The target is RNA 2',3'-cyclic phosphodiesterase from unclassified Acidobacteriota.

Target sequence: MRLFVAVAIPEAHRQRLGERLRALGPASPRARWERAEKLHLTLRFLGEVAPQRLPELEAALAGATASASPLTVRLTAGGAFPPAGRARVLWVGAEPEAGLVTLQQAVATAVAPFAEREEGRPFRPHLTLARCDPPWEAREVARFVSELGTPAPEPFPVTACQLVESRLGPGGARHTGIASFPLGGEGESRAERGEERR

Starting antibody Fv, numbered sequentially along each chain: VH: EVQLVESGGGLVQPGGSLRLSCAASGFYISDYDMHWVRQAPGKGLEWVAEFDFLEVVPYYADSVKGRFTISADTSKNTAYLQMNSLRAEDTAVYYCARSIPDDSEYEPLRYLAYWGQGTLVTVSS VL: DIQMTQSPSSLSASVGDRVTITCRASQSINKYLAWYQQKPGKAPKLLIYSASTLQSGVPSRFSGSRSGTDFTLTISSLQPEDFATYYCQQDRSLPLTFGQGTKVEIK

Here is the predicted structure of the unmutated complex.
Amino acid sequence: MRLFVAVAIPEAHRQRLGERLRALGPASPRARWERAEKLHLTLRFLGEVAPQRLPELEAALAGATASASPLTVRLTAGGAFPPAGRARVLWVGAEPEAGLVTLQQAVATAVAPFAEREEGRPFRPHLTLARCDPPWEAREVARFVSELGTPAPEPFPVTACQLVESRLGPGGARHTGIASFPLGGEGESRAERGEERR
Amino acid sequence: EVQLVESGGGLVQPGGSLRLSCAASGFYISDYDMHWVRQAPGKGLEWVAEFDFLEVVPYYADSVKGRFTISADTSKNTAYLQMNSLRAEDTAVYYCARSIPDDSEYEPLRYLAYWGQGTLVTVSS
Amino acid sequence: DIQMTQSPSSLSASVGDRVTITCRASQSINKYLAWYQQKPGKAPKLLIYSASTLQSGVPSRFSGSRSGTDFTLTISSLQPEDFATYYCQQDRSLPLTFGQGTKVEIK
């Protein structure tokens, strides 16, 4: 199973981001814009995990999240990777960075035995909005950041992490929630099974 | 045509410094991860450093941490390795290398598809 | 750090021989292994990545396989241009680590 751990974004925030992206797309260079339903904040990508290890993985996540404090999160400004031109990924930031980094470190430590590879990059809290092929030049990135502004700025609670399956299909990756893990020591709850994001 | 050309090698005394350059052509260095790999005379390959252009992050082997600095100038399409506090065990041919294409923001692949010809660094009294 | 142990350190073979080189990882690296060929005075050349995927332009006589933490490079019919030193490299984690090399010589 191809798995990752994420923070879900509230539907209202996802829909407002989706509307903003649809408004920006026509005047922009070619990009693969994320669908509103798929918007999330990835904490740790695991790659392929044997299904037999799923109970162990869920137990490790439950342990880590039980000791983590809930957060109030807000979306910030847009950005890109790389930031200085020839951008391949467009994103929006999230704060508080320190709180999100602390949550990510707890999750990453707990799930490390299940990951195919070690983390290749430092954690930087963000929501991926688009993938650019060919890459965008710095001027186009600057216009995107300016026109995006501070989308959906209302703070929202983060009270759980989700374990998510990613399956590749003709229309791109599809996401299915596997389980939900409350922060702060509450009992486990399961994500809605069978939910698919296109 | 993809090409990598190293320069800046030479003879230096222990404790000295050198700056290596890797001039790239046929591609934009900012589209890939760039690496330095060294080979001591008659020995095997040793990874030294990576510059991850996606997030602008350097990584180092423990043997060079705190002494070497990898950097890049995208306007010149050139990567650099600043080597300080050089030791006799740093004597090697230094190669720059480019990874295979990878657009993963989470797990970059580090297979070295293109290499320069190398530049010799000799650290001797 | 993940250690990569190659065997043999060297071998002698004739043109047309089947050659097998083994690389063992000190821990699981899944499929994240590459093979390189290096001739004297030249830079390494990527042959195989992700354990078994042949790099573009590499002859089909080269193949790679995996069994657990053991990886094998096979040359099905050795050619004169294949006399070189071969290195494995893991890409499971930083630091990237190479095997010590296997020298293939003319018998």

All structures and effects described here come from computation, not from experiment.

## Trial 1: heavy L54D + E55D + R110G

Heavy Leu54 and Glu55, in CDR-H2, lie against target Phe81 and nearby arginines, with Glu55 salt-bridged to Arg124. Heavy Arg110, in CDR-H3, hydrogen-bonds to the target Gly120 backbone. Mutating them together brings a large predicted loss, and the starting design remains the current lead. No reliable pose emerges, so the cause cannot be located.

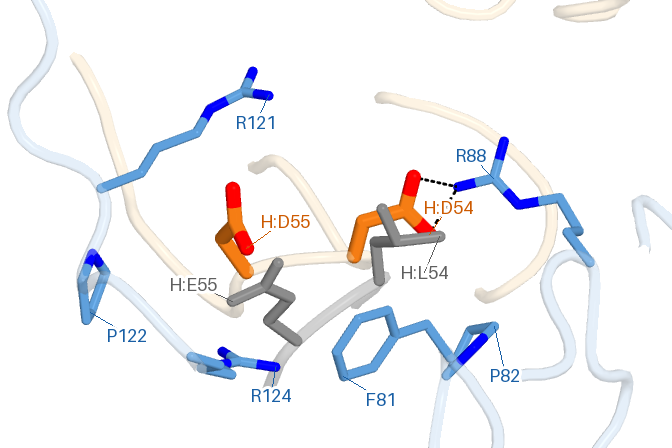
Heavy L54D + E55D near target Phe81, Arg88 and Arg124, with old side chains gray, new ones orange and target residues blue. Dashes in these pictures mark polar contacts in a single prediction; the text follows the consensus of the predictions, so the two can differ.

## Trial 2: heavy Y106E

Heavy Tyr106 rests on target Thr42 and Phe45 and hydrogen-bonds to the threonine. Glutamate is predicted to be neutral and is not kept. It loses Thr42 but still meets Phe45, and its backbone bonds to target Arg121, suggesting that the ring is dispensable.

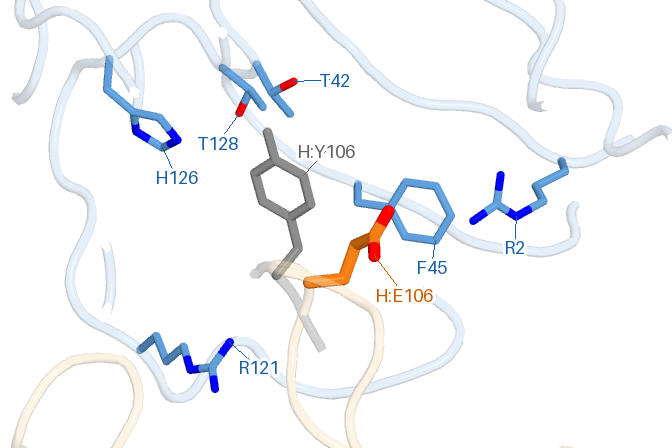
Heavy Y106E with target Thr42, Phe45 and Arg121.

## Trial 3: heavy L54D + V57W + light R92Q

Heavy Leu54 contacts target Phe81, Arg88 and Arg121, heavy Val57 touches Pro122, and light Arg92 lies along Glu116 to Glu118. The variant comes out far behind in the prediction. Heavy Asp54 forms salt bridges with both arginines but leaves Phe81, heavy Trp57 finds no stable partner, and light Gln92 lacks the old hydrogen bonds. New charge pairs may not repay lost nonpolar contact, though no mutation is isolated.

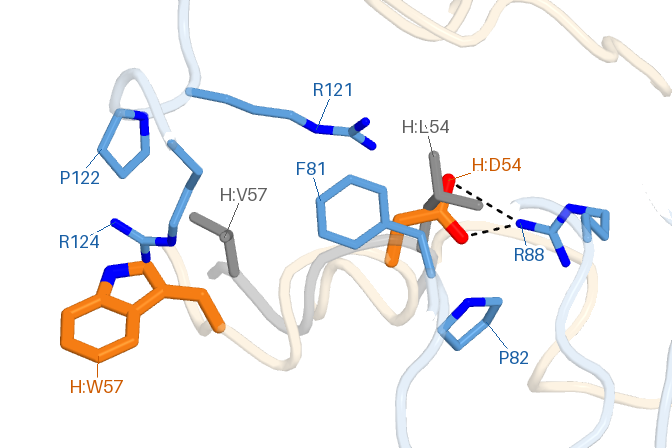
Heavy L54D + V57W with target Phe81, Arg88, Arg121 and Pro122.

## Trial 4: heavy E105D

Heavy Glu105, in CDR-H3, pairs with target Arg131 and hydrogen-bonds to His126, Thr128 and, through its backbone, Arg121. Shortening it is predicted to be strongly deleterious. Aspartate retains only the salt bridge, probably because it has less reach.

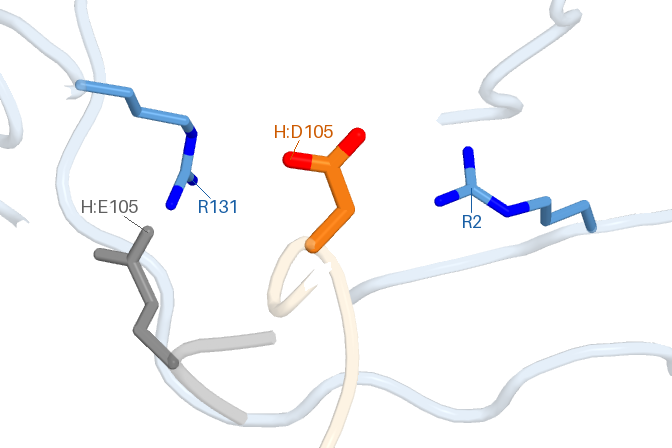
Heavy E105D near target Arg2 and Arg131, with the old binder laid onto the new pose.

## Trial 5: heavy Y28F + E105D + E107N

Heavy Tyr28, in CDR-H1, leans on target Arg86, heavy Glu105 reaches His126, Thr128 and Arg131, and heavy Glu107 contacts Arg44, Phe45 and Arg117. The result is a large predicted loss. Heavy Phe28 keeps its contact, while heavy Asn107 exchanges the Arg44 salt bridge for hydrogen bonds along target Arg117 to Gly120. Heavy Asp105 again misses His126 and Thr128, which could account for the loss.

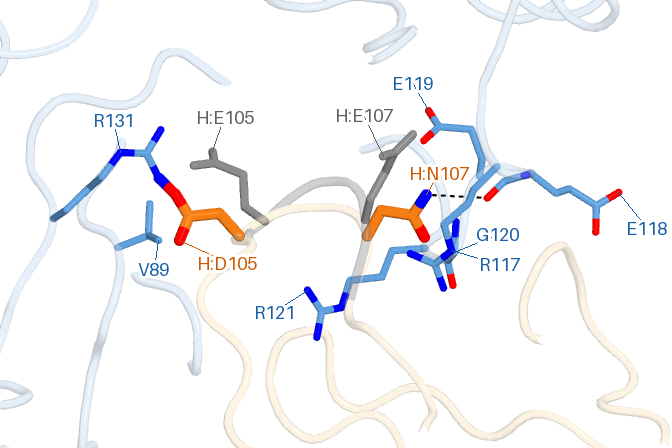
Heavy E105D + E107N with target Arg117, Gly120 and Arg131.

## Trial 6: light R92Y

Light Arg92, in CDR-L3, lies against target Glu116 and Arg117 and bonds to the backbone of Glu116 and Glu118. Tyrosine comes out level in the prediction and is set aside. It covers the same stretch and keeps the backbone-to-backbone bond with Glu118, so positive charge seems unnecessary here.

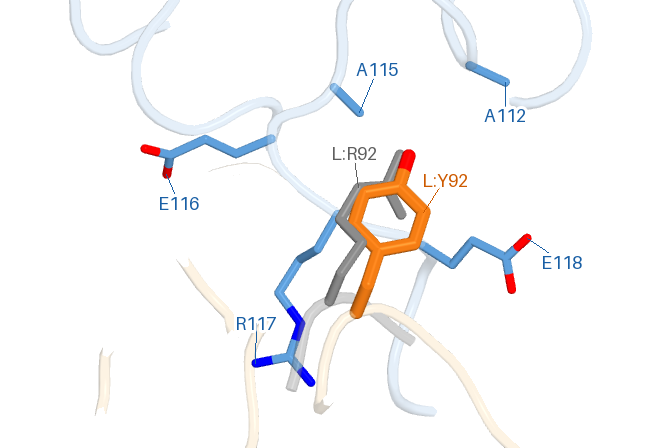
Light R92Y beside target Glu116, Arg117 and Glu118.

## Trial 7: heavy E55P + S104F + E107N

Heavy Glu55 and Glu107 form salt bridges with target Arg124 and Arg44, respectively, and the heavy Ser104 backbone bonds to Arg121. This combination is predicted to be highly deleterious. Heavy Phe104 reaches target Pro82 and Arg88, but those earlier links vanish and heavy Asn107 only grazes Arg117. Proline has no backbone NH and restricts loop shape, which may contribute.

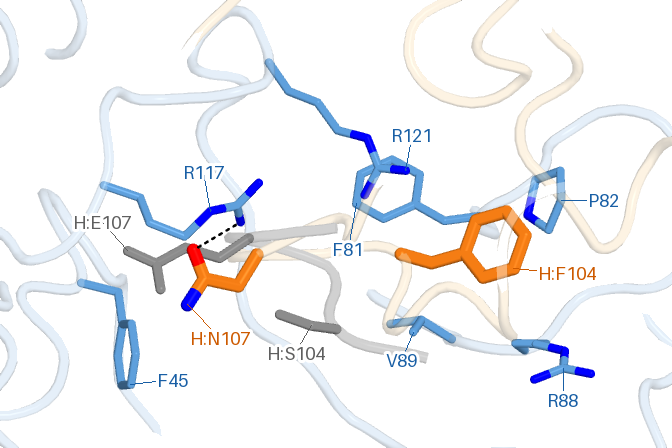
Heavy S104F + E107N with target Phe45, Pro82, Arg88 and Arg117.

## Trial 8: heavy Y28F + E105D + light L94R

Heavy Tyr28 touches target Arg86, heavy Glu105 bonds to His126, Thr128 and Arg131, and light Leu94 just brushes Glu118. Together the mutations give a predicted gain, and this variant becomes the current lead. Light Arg94 bonds to target Glu118 through its backbone and to the Gly120 backbone through its side chain. Heavy Phe28 stays on Arg86, and heavy Asp105 holds Thr128 and Arg131. Since both heavy mutations appeared in a losing variant, L94R is the likeliest contributor, although it is not tested alone.

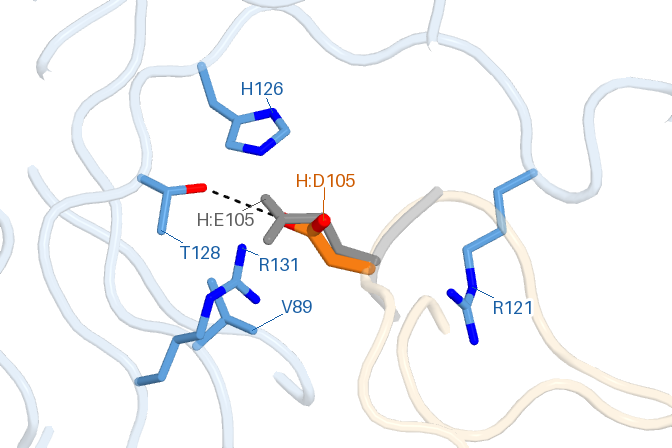
Heavy E105D with target Arg121, His126, Thr128 and Arg131.

## Trial 9: light R94G

Light Arg94 links to target Glu118 and Gly120. With glycine there, the design falls far behind the current lead in the prediction. The backbone bond to Glu118 survives, but the Gly120 bond goes. The side chain therefore seems to matter, though glycine may also loosen the loop.

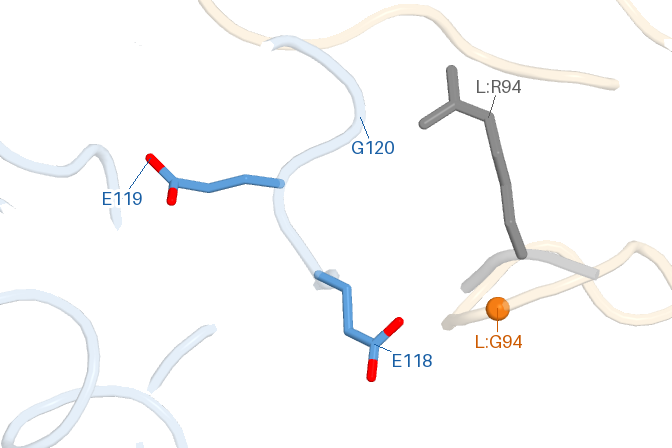
Light R94G beside target Glu118, Glu119 and Gly120.

## Trial 10: heavy D31H + E55Y + E107L

Heavy Asp31 pairs with target Arg86 and Arg88, heavy Glu55 pairs with Arg124, and heavy Glu107 touches Phe45 and Arg117. The set is predicted to be neutral, leaving the current lead in place. Heavy His31 gives up its predecessor's salt bridges and meets target Pro135, heavy Tyr55 adds contact with Pro122, and heavy Leu107 lies on Phe45 and Arg117. Added packing may offset the lost charge pairs.

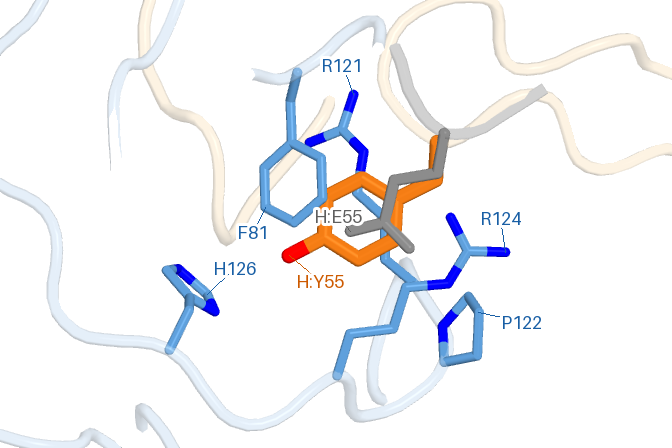
Heavy E55Y with target Phe81, Arg121, Pro122 and Arg124.

## Trial 11: heavy D105F + R110T + light D91K

Heavy Asp105 and light Asp91 form salt bridges with target Arg131 and Arg117, respectively, and heavy Arg110 sits near Arg117. A large predicted loss follows, with no dependable pose. Removing both acids and placing lysine beside an arginine plausibly spoils the charge match.

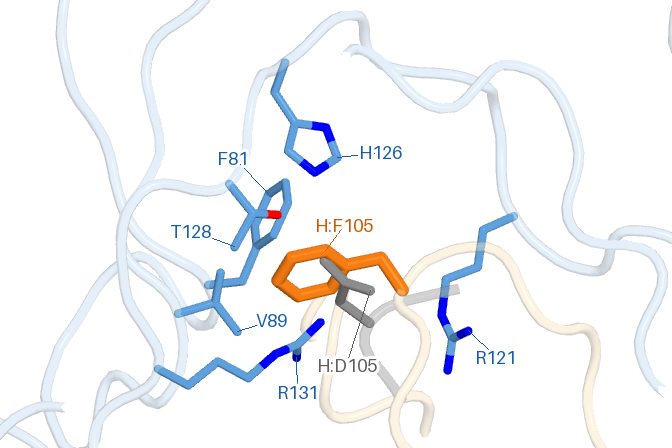
Heavy D105F near target His126, Thr128 and Arg131.

## Trial 12: light R94N

Light Arg94, which bonds to target Glu118 and Gly120, now becomes asparagine. The mutation is predicted to be strongly deleterious, and the complex cannot be placed with confidence. Taken with the glycine result, this suggests a need for length or positive charge beside this acidic loop.

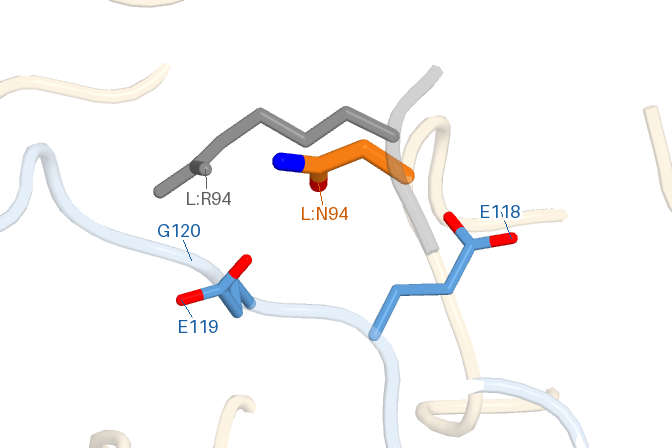
Light R94N near target Glu118, Glu119 and Gly120.

## Trial 13: heavy E55Y

Heavy Glu55 lies on target Phe81, Arg121 and Arg124, forming a salt bridge with the last. Tyrosine alone comes out ahead in the prediction and joins the current lead. It keeps those neighbors, adds Pro122 and bonds to Arg124 through its backbone. A broad ring probably suits these flat and nonpolar surfaces better than a carboxylate does. Its companions in trial 10 apparently canceled the benefit.

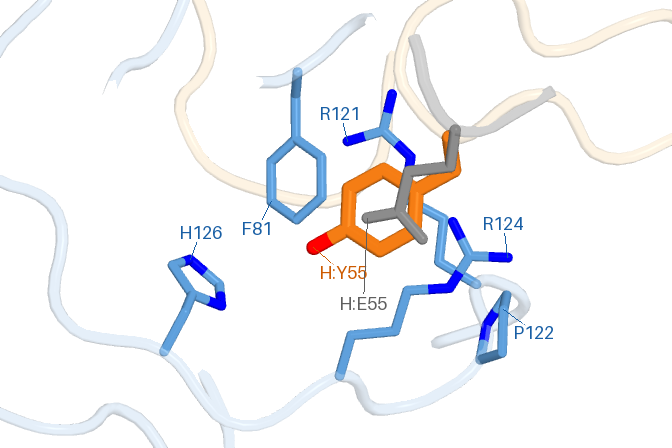
Heavy E55Y among target Phe81, Arg121, Pro122 and Arg124.

## Trial 14: heavy R110M + light Y32W + S93N

Heavy Arg110 is close to the like charge of target Arg117, light Tyr32 contacts Arg117 and hydrogen-bonds to Glu116, and light Ser93 touches Glu118. The mutations produce a predicted loss. Heavy Met110 makes no lasting contact, light Trp32 bonds to the Glu116 backbone instead, and light Asn93 stays on Glu118. Heavy Glu107 and Pro108 lose their backbone bonds to Arg117, which may outweigh any relief of repulsion.

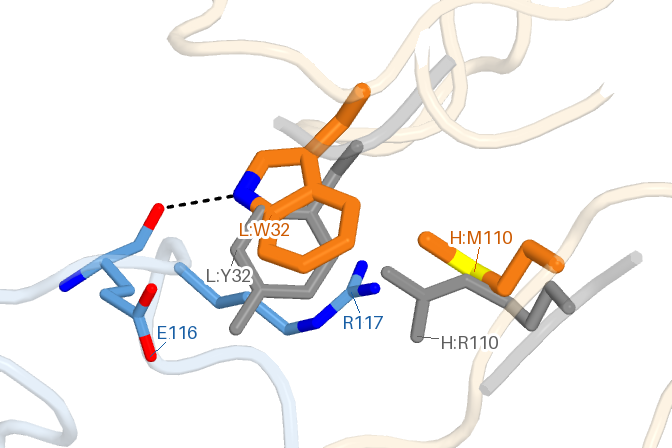
Heavy R110M + light Y32W with target Glu116 and Arg117.

## Trial 15: heavy Y59F

Heavy Tyr59, in CDR-H2, rests on target Gly120 and hydrogen-bonds to its backbone. Removing the hydroxyl makes no appreciable predicted difference and is not adopted. The ring stays on Gly120, so the hydrogen bond appears to add little.

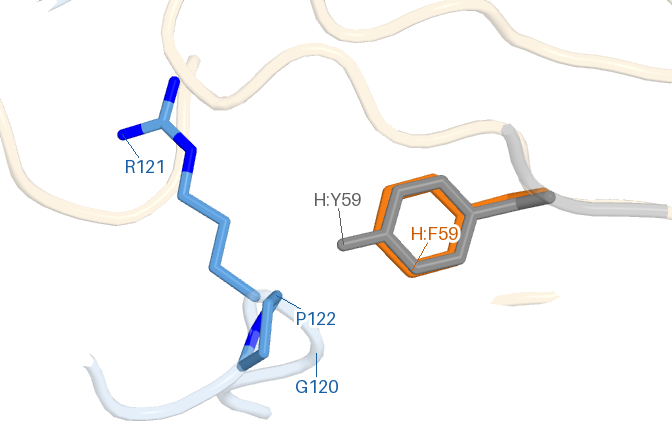
Heavy Y59F with target Gly120, Arg121 and Pro122.

## Trial 16: light R92K

Light Arg92 still runs along target Glu116 to Glu118. Lysine is predicted to be neutral, and arginine stays. The bond to the Glu116 backbone disappears, while the packing and the Glu118 backbone bond persist. As with tyrosine, these shared contacts seem sufficient.

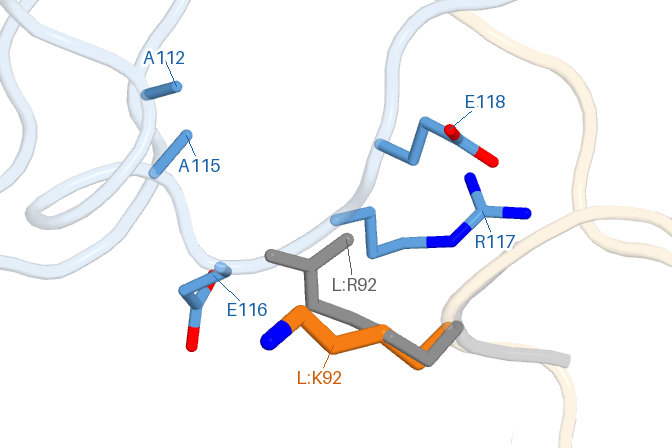
Light R92K beside target Glu116, Arg117 and Glu118.

## The resulting design

The best design comes from trial 13 and carries heavy Y28F + E55Y + E105D and light L94R. It comes out far ahead of the start in the prediction, with a confidently modelled interface.

Final sequence: VH: EVQLVESGGGLVQPGGSLRLSCAASGFFISDYDMHWVRQAPGKGLEWVAEFDFLYVVPYYADSVKGRFTISADTSKNTAYLQMNSLRAEDTAVYYCARSIPDDSDYEPLRYLAYWGQGTLVTVSS VL: DIQMTQSPSSLSASVGDRVTITCRASQSINKYLAWYQQKPGKAPKLLIYSASTLQSGVPSRFSGSRSGTDFTLTISSLQPEDFATYYCQQDRSRPLTFGQGTKVEIK

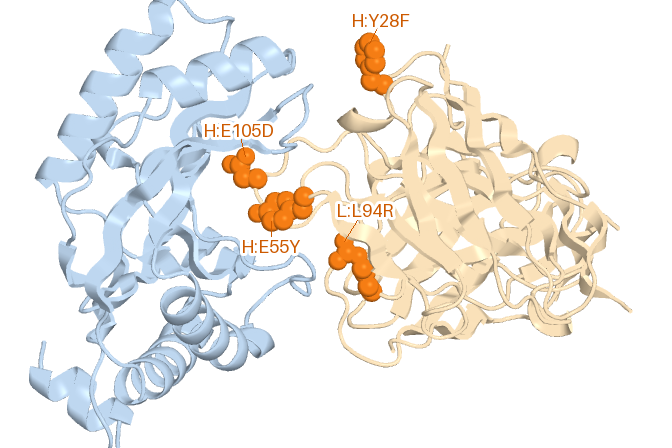
The whole final complex, with the target pale blue, the binder pale orange and side chains that differ from the start as orange spheres.

## What the target wants

The predictions favor a binder that follows the target loop from Glu116 to Arg124 with backbone hydrogen bonds and meets the surrounding arginines with acids. Heavy Asp31, Asp52 and Asp105 and light Asp91 pair with target Arg86, Arg121, Arg131 and Arg117, respectively. At heavy 105, glutamate does better in the only direct comparison, so the retained aspartate is not a demonstrated improvement.

Near target Phe81 and Pro122, the predictions favor packing, with tyrosine at heavy 55 and probably leucine at heavy 54. They favor arginine at light 94, although its Gly120 bond is absent from the final model and contacts alone do not explain that preference. Light 92 tolerates tyrosine or lysine, heavy 59 phenylalanine, and heavy 106 glutamate.

Glycine and asparagine are best avoided at light 94. Aspartate at heavy 54, asparagine at heavy 107 and replacements of heavy Arg110 also warrant caution, though they appear only in combinations with predicted losses and cannot be blamed individually.